The target was the Peptidase S12 Pab87-related C-terminal domain-containing protein from Roseivirga.

Target sequence: MKTNQKQQTIRVSLFTLIAIALFQFGGQAQSKQEQGITVPKKTMKAYVGSYEMQKDTFLKIEIEKNNLQAVGPDEKVYELVPITNSRFFLKAFGVDIEFVKNDKDKITKLLMIREDGQQLEAIRVDED

Starting antibody Fv, with heavy (HC) and light (LC) chains each numbered sequentially: VH: QITLKESGPTLVKPTQTLTLTCTVSGFRLMLFVVHWIRQPPGKALEWLGVIFVGGKKYYNAAFMSRLTITKDNSKNQVVLTMNNMDPVDTATYYCAREKDAILAGAYWGQGTLVTVSS VL: DIQMTQSPSSLSASVGDRVTITCKASQDIDDDLAWYQQKPGKAPKLLIYDADNRATGVPDRFSGSGYGTDFTFTISSLQPEDIATYFCQQYYSDPRTFGQGTKLEIK

This is the structural model for those sequences.
Amino acid sequence: MKTNQKQQTIRVSLFTLIAIALFQFGGQAQSKQEQGITVPKKTMKAYVGSYEMQKDTFLKIEIEKNNLQAVGPDEKVYELVPITNSRFFLKAFGVDIEFVKNDKDKITKLLMIREDGQQLEAIRVDED
Amino acid sequence: QITLKESGPTLVKPTQTLTLTCTVSGFRLMLFVVHWIRQPPGKALEWLGVIFVGGKKYYNAAFMSRLTITKDNSKNQVVLTMNNMDPVDTATYYCAREKDAILAGAYWGQGTLVTVSS
Amino acid sequence: DIQMTQSPSSLSASVGDRVTITCKASQDIDDDLAWYQQKPGKAPKLLIYDADNRATGVPDRFSGSGYGTDFTFTISSLQPEDIATYFCQQYYSDPRTFGQGTKLEIK
Repeated sequence: MKTNQKQQTIRVSLFTLIAIALFQFGGQAQSKQEQGITVPKKTMKAYVGSYEMQKDTFLKIEIEKNNLQAVGPDEKVYELVPITNSRFFLKAFGVDIEFVKNDKDKITKLLMIREDGQQLEAIRVDED
Repeated sequence: QITLKESGPTLVKPTQTLTLTCTVSGFRLMLFVVHWIRQPPGKALEWLGVIFVGGKKYYNAAFMSRLTITKDNSKNQVVLTMNNMDPVDTATYYCAREKDAILAGAYWGQGTLVTVSS
Repeated sequence: DIQMTQSPSSLSASVGDRVTITCKASQDIDDDLAWYQQKPGKAPKLLIYDADNRATGVPDRFSGSGYGTDFTFTISSLQPEDIATYFCQQYYSDPRTFGQGTKLEIK
């Protein structure tokens, strides 16, 4: 069993409890691992690009067959499961990816958000 | 400056295998998607296939049985191999790179004419 | 495969004219459509992507519009250097496919 999902936030817990009841338990998959939402392709196109995690170290975001995926510095491909139109679950590492807009509505970075709330920032680069 | 340049034989005989190399400079091949496209003389462009950042490949089904695309990120090279060449395969062959959210060919090589004749 | 049908196949216009070329997809491709210019002996040059976005460095006289199956490419005021063949291309699904081209001449 038993793993109960978090009950720490009433607002989040209400939505999370409904989803978890449908998918965690014997007859259900983990929501972050198995069930993403549908994100419009035009929205996902805006996220495609290279994001620098540290000097000369990049996370590349690309679309393949109508899904976003990440290619790490190790050149391996990692699945991104959509949680919201701007937030995705990086399944292989158990972290969220959040695409961030500036005040001109342009995607300028992403955040890798760990379960403990720690964040790593990767800045979008213009390779041209 | 971003460049792509196709190189390889300009004349092959029917049934031979064509190998073309796209050598890139001005960008890191490991970060960008590259396509191969050809244009028979006086005809429309034909998409041959694509190699993604992580090395996954997709081919036009019309050519899939004869076509292989590979790359070597350390050499900045994308390689097209096409088996069993026929005179109808005479064309100018191009490699092209996507640019971020532009999923179309933003940068093209100059092309190389390959003639297939007995 | 998605067939791209361009019209006209060729056209002749004067400097300063407004030129319109159309491209029709055999099925819905959203806005996943590009327009290219190709001059004799040269590689194609991307002008318009996602139906209505100009590529970097492309003059304002070039524009595109459309969604779904019907797409239009416009040169608002034709210049002598615009002599070329123009192609549409869909990238909605594989294989990516190109129109047959429109040869533009200036008179």

All structures and binding outcomes here were computed, and none was measured.

## Round 1

Carrying HC Val53Lys + LC Asp50Trp + LC Asp94Gln, the binder was predicted to be much weaker than the starting template. HC Val53 had rested against target Lys60, Glu62 and Val71, and LC Asp50 had paired with target Lys45, while LC Asp94 had no stable partner. The variant could not be placed reliably, so blaming the lost charge pair was only a guess.

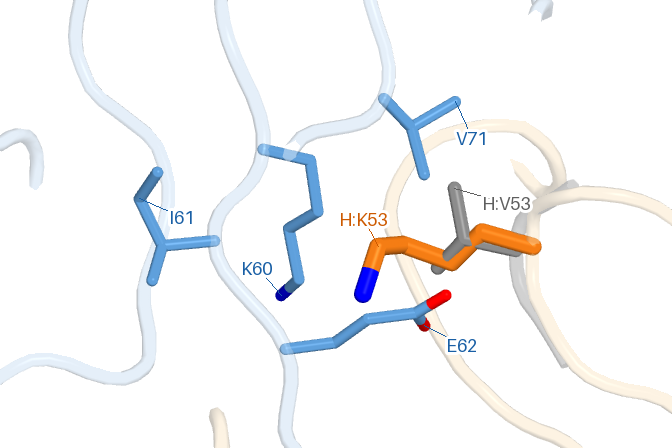
HC Val53Lys overlaid on the template's pose, with the old side chain gray, the new one orange, and target Lys60, Glu62 and Val71 blue. The close-ups each come from a single predicted structure, whose polar contacts are dashed; the text counts only contacts that most of the models share.

## Round 2

Versus the template, HC Lys56Met + HC Lys99His + LC Tyr92Asp was predicted to bind worse. The two lysines had formed salt bridges with target Glu64 and Asp128, respectively, and the tyrosine had grazed target Lys41. Removing positive charge opposite acids may have hurt, but no dependable pose emerged.

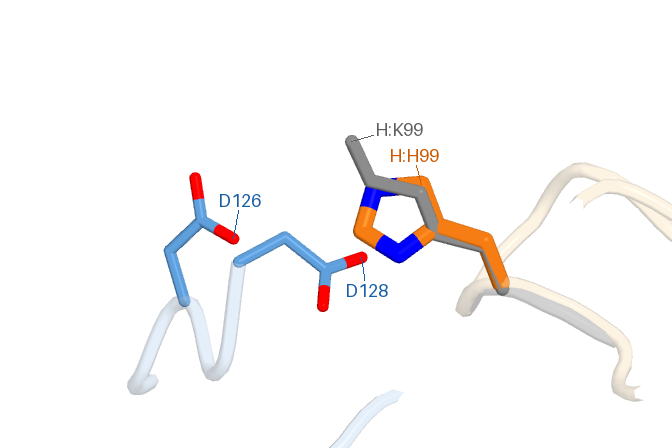
HC Lys99His with target Asp126 and Asp128.

## Round 3

The binder bearing HC Lys56Leu + LC Asp31Trp + LC Asp94Ser was expected to stick far less well than the template. It gave up the charges that had paired with target Glu64 and Lys42. Where the hydrophobic replacements sat remained uncertain.

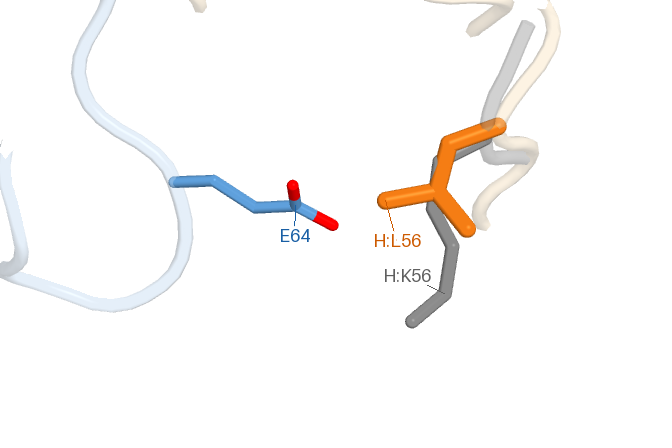
HC Lys56Leu overlaid on the template's pose, with target Glu64.

## Round 4

With HC Arg28Phe + HC Phe32Arg, predicted binding ended up worse than the template's. In CDR-H1, Arg28 had lain against target Phe58, and Phe32 against target Glu127. Exchanging the cation and the ring left no trustworthy pose to explain the loss.

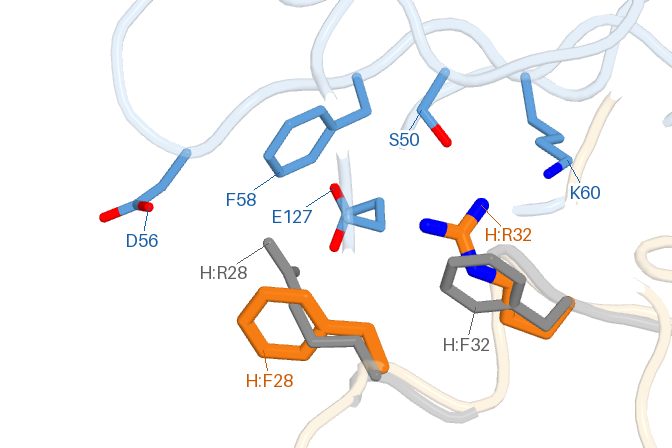
HC Arg28Phe + HC Phe32Arg overlaid on the template's pose, with target Asp56, Phe58 and Glu127.

## Round 5

Carrying HC Arg28Ala + HC Leu31Tyr + HC Lys56Phe, the binder was modelled as much weaker than the template. HC Arg28 and Leu31 had both touched target Phe58, and HC Lys56 had met target Glu64. Disturbing both patches may have been costly, though the new geometry was unresolved.

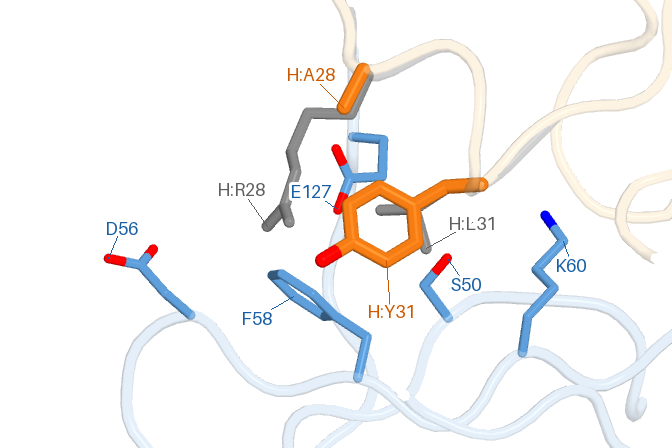
HC Arg28Ala + HC Leu31Tyr overlaid on the template's pose, with target Phe58 and Lys60.

## Round 6

Against the template, HC Leu31Glu + HC Gly54Lys was computed to bind far worse. HC Leu31 had covered target Phe58 and made a backbone hydrogen bond to target Lys60, while HC Gly54 had skimmed target Glu62, Val71, Glu75 and Val77. A charge beside the ring or bulk replacing glycine could have interfered, but the pose was too uncertain to tell.

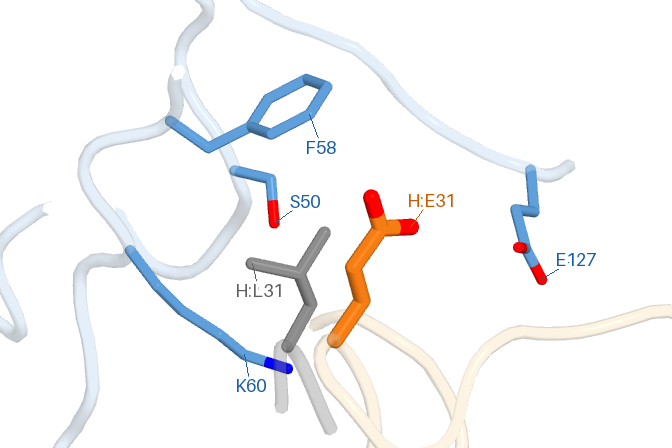
HC Leu31Glu with target Phe58 and Lys60.

## Round 7

The binder bearing HC Ala101Glu + LC Asp31Glu was predicted to stick far better than the template, and replaced it. In CDR-H3, Ala101 had only brushed target Lys45 and Val48, whereas glutamate packed against Lys45. LC Glu31 lay against target Lys42 but shifted its salt bridge from there to Lys45.

Longer acidic side chains plausibly suited this lysine-rich helix, although neither mutation was tested alone. HC Lys56 lost its salt bridge to target Glu64, suggesting that pair was dispensable.

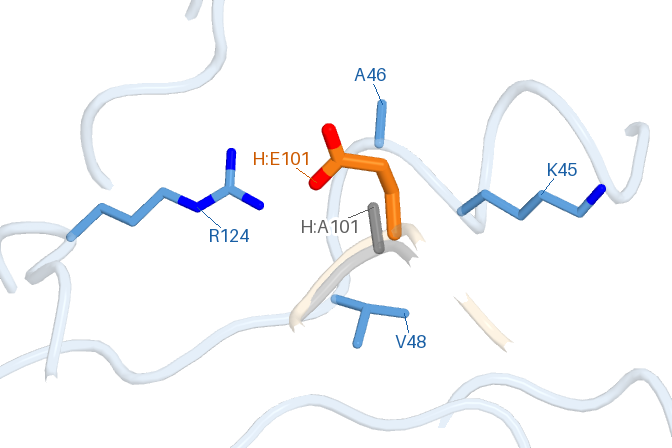
HC Ala101Glu with target Lys45, Ala46, Val48 and Arg124.

## Round 8

With HC Phe52Leu + HC Arg97Leu + LC Asp50Asn, modelled binding ended up far below the template's. HC Phe52 had covered target Glu62 and Glu64, but leucine hardly reached Glu62 and Gln69. HC Leu97 lost the salt bridge to target Asp128, and neutral LC Asn50 lost the one to target Lys45. Heavy-chain contacts with target Glu127 also fell away, leaving several possible causes.

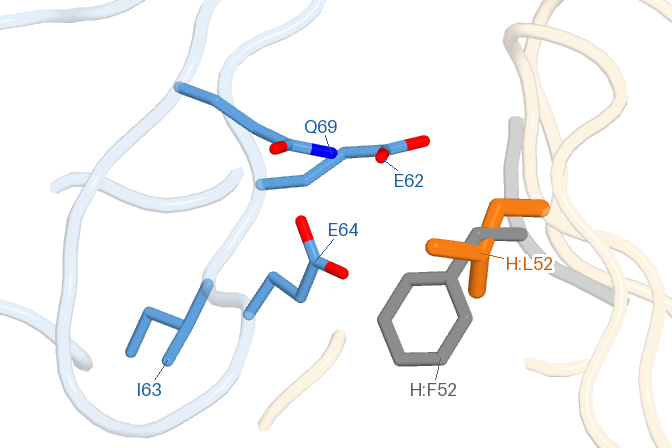
HC Phe52Leu with target Glu62, Glu64 and Gln69.

## Round 9

Carrying HC Phe52Tyr + HC Gly105Ala + LC Ser93Asp, the binder was predicted to be stronger and became the template. HC Tyr52 kept the ring against target Glu62 and Glu64, and HC position 105 still had no lasting contact. LC Asp93 added a salt bridge to target Lys65 where serine had been idle, one plausible contribution.

Elsewhere, HC Gly54 gained a backbone hydrogen bond to target Glu62, HC Asp100 met target Val48, and HC Arg97 switched from target Asp128 to Glu127.

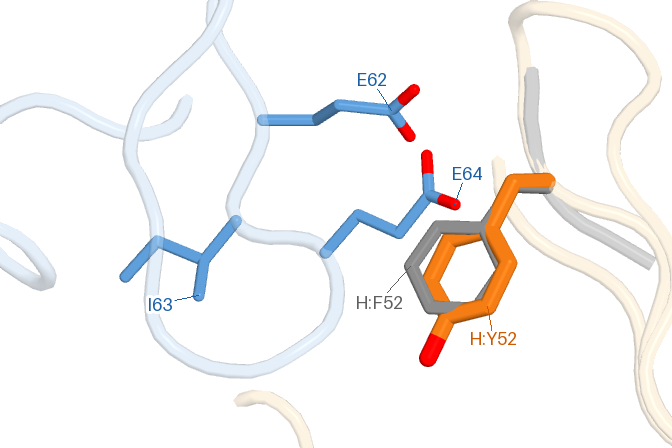
HC Phe52Tyr with target Glu62, Ile63 and Glu64.

## Round 10

Versus the template, HC Asp100Phe + LC Asp32Glu was expected to bind far worse. Phenylalanine kept contact with target Val48, Gly49 and Glu127 but could not replace aspartate's salt bridge to target Lys60. LC Glu32 preserved the bridges to target Lys41 and Lys45. HC Leu31 also lost its backbone bond to target Lys60, so losses there may have outweighed removing an acid from beside target Glu127.

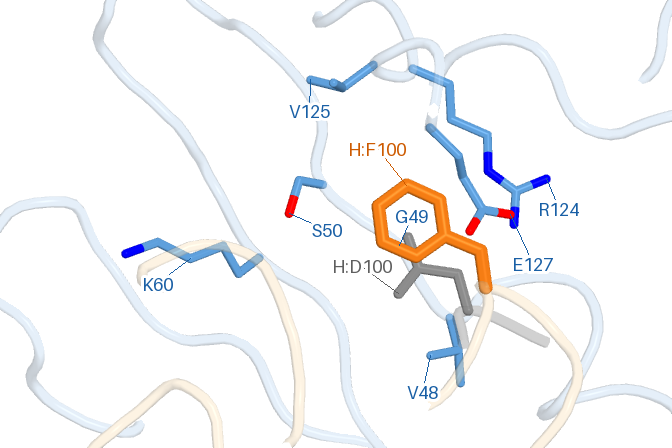
HC Asp100Phe with target Val48, Lys60 and Glu127.

## Round 11

The binder bearing HC Val53Leu + LC Asp32Glu was computed to stick less well than the template. Leucine still touched target Lys60, Glu62 and Val71, but HC positions 53 and 54 both lost their backbone hydrogen bonds to target Glu62. The larger side chain perhaps nudged CDR-H2 off the strand. LC Glu32 again kept its salt bridges, though it could not be ruled out as a cause.

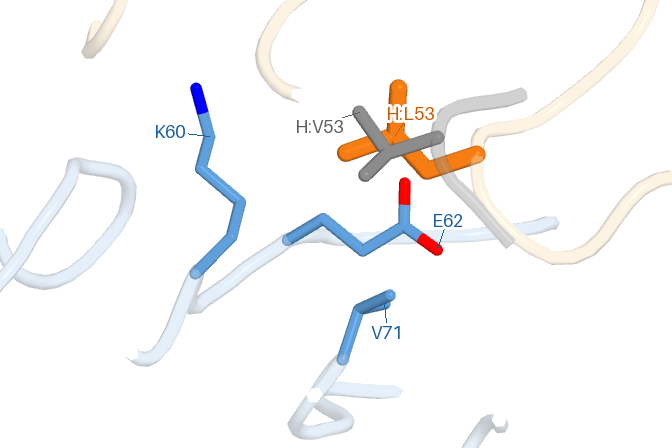
HC Val53Leu with target Lys60, Glu62 and Val71.

## Round 12

With HC Tyr52Phe + HC Lys56Arg, predicted binding ended up much worse than the template's. The ring kept its partners and arginine added a salt bridge to target Glu64, so local contacts did not explain the drop. Indirect shifts may have mattered: HC Gly54 lost its backbone bond to target Glu62, and target Lys65 traded its LC Asp93 salt bridge and LC Asp94 backbone bond for a bridge to LC Asp94.

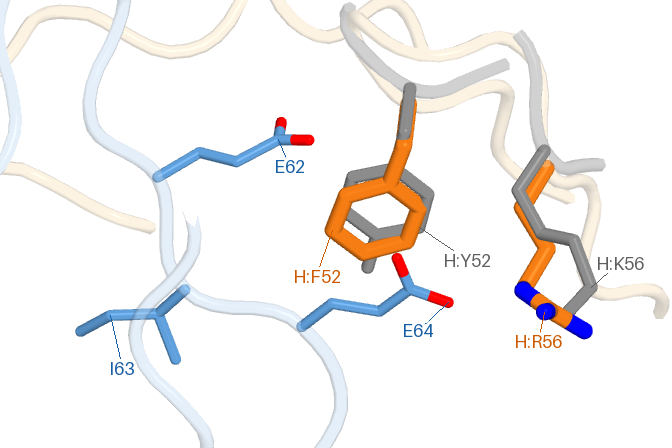
HC Tyr52Phe + HC Lys56Arg with target Glu62 and Glu64.

## Round 13

Carrying HC Lys56His + HC Asp100Val, the binder was modelled as far weaker than the template. Histidine stayed against target Glu64 and hydrogen-bonded to it. Valine contacted target Asp128, abandoning aspartate's partners Val48, Gly49, Lys60 and Glu127. As in round 10, losing the salt bridge to target Lys60 was a plausible cause, though not an isolated one.

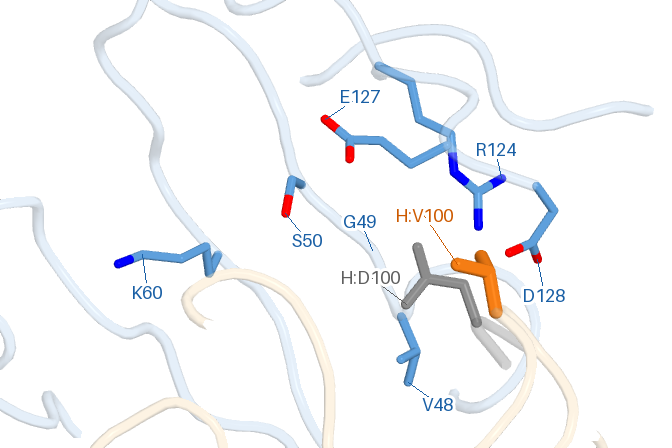
HC Asp100Val with target Lys60, Glu127 and Asp128.

## Round 14

Compared with the template, HC Phe32Tyr + HC Val34Met was predicted to bind better, and both mutations were kept. Tyrosine lay against target Glu127 as phenylalanine had, and HC position 34 made no stable target contact before or after. HC Leu103 newly reached target Ile63. A subtle loop adjustment was possible, but the contacts explained little.

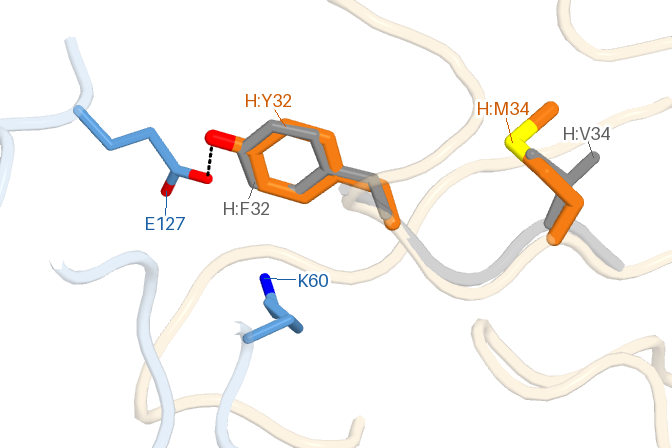
HC Phe32Tyr + HC Val34Met with target Lys60 and Glu127.

## Round 15

The binder bearing HC Tyr107Arg + LC Asp93Ser was expected to stick less well than the template. Arginine formed a salt bridge with target Asp128, which tyrosine had only grazed, while serine gave up the bridge to target Lys65. HC Tyr52 also lost its packing and HC Val53 its backbone bond to target Glu62. The new charge pair apparently could not compensate.

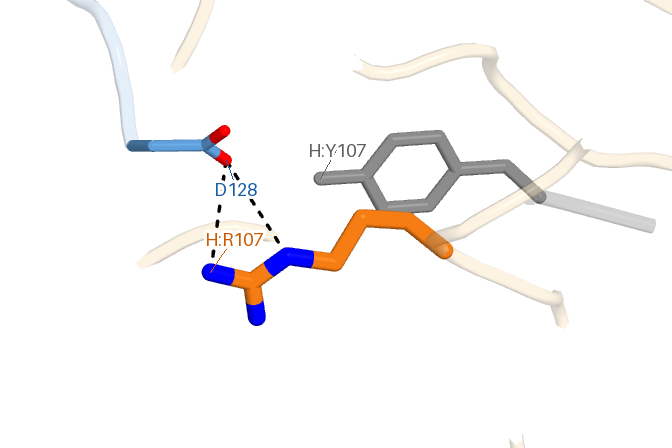
HC Tyr107Arg with target Asp128.

## Round 16

With HC Tyr32Ala + HC Lys99Tyr, computed binding ended up far worse than the template's. Both original residues had engaged target Glu127, one by packing and the other through a salt bridge. Alanine found no steady partner, and the new tyrosine hydrogen-bonded to target Asp128 instead. A looser hold on target Glu127 probably contributed.

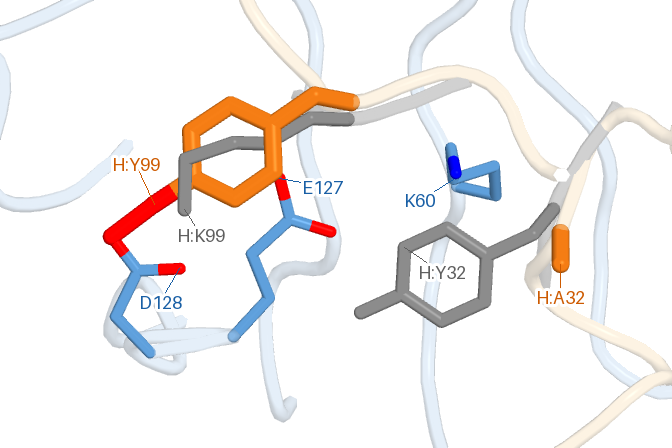
HC Tyr32Ala + HC Lys99Tyr with target Glu127 and Asp128.

## What the predictions favored

The best design was the template from round 14: VH: QITLKESGPTLVKPTQTLTLTCTVSGFRLMLYVMHWIRQPPGKALEWLGVIYVGGKKYYNAAFMSRLTITKDNSKNQVVLTMNNMDPVDTATYYCAREKDEILAAAYWGQGTLVTVSS VL: DIQMTQSPSSLSASVGDRVTITCKASQDIDEDLAWYQQKPGKAPKLLIYDADNRATGVPDRFSGSGYGTDFTFTISSLQPEDIATYFCQQYYDDPRTFGQGTKLEIK

It carried HC Phe32Tyr + Val34Met + Phe52Tyr + Ala101Glu + Gly105Ala and LC Asp31Glu + Ser93Asp. It was predicted to bind far better than the start, with a confidently modelled interface.

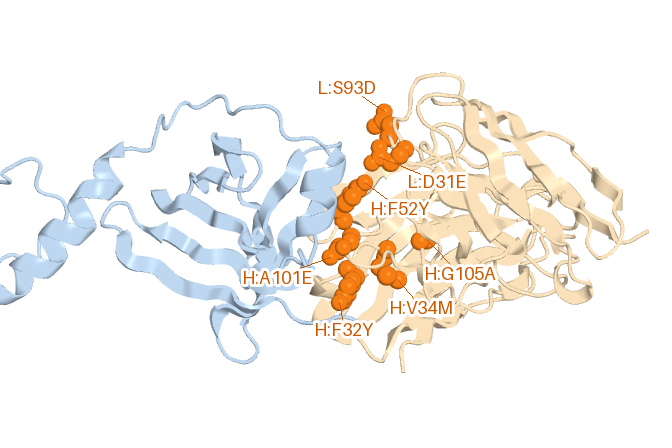
The final complex, with the target pale blue, the binder pale orange and side chains changed from the start as orange spheres.

Because mutations always came in groups, preferences at single positions remained inferences. The predictions favored acids facing the target's basic residues: LC Glu31, Asp32 and Asp50 at the target helix bearing Lys41 and Lys45, HC Glu101 at target Lys45 and Arg124, HC Asp100 at target Lys60, and LC Asp93 at target Lys65.

Along the target strand from Phe58 to Glu64, they favored close packing and backbone hydrogen bonds. That meant Arg28, hydrophobic Leu31, aromatic Tyr52 and Tyr58, compact Val53 and Gly54, and Lys56, all on the HC. At target Glu127, they favored a ring at HC position 32 with positive HC Arg97 and Lys99.

They disfavored designs that neutralized interface acids, enlarged HC Val53 or Gly54, removed the rings at HC positions 32 and 52, or gained a contact with target Asp128 while giving up those with target Lys60, Lys65 or Glu127.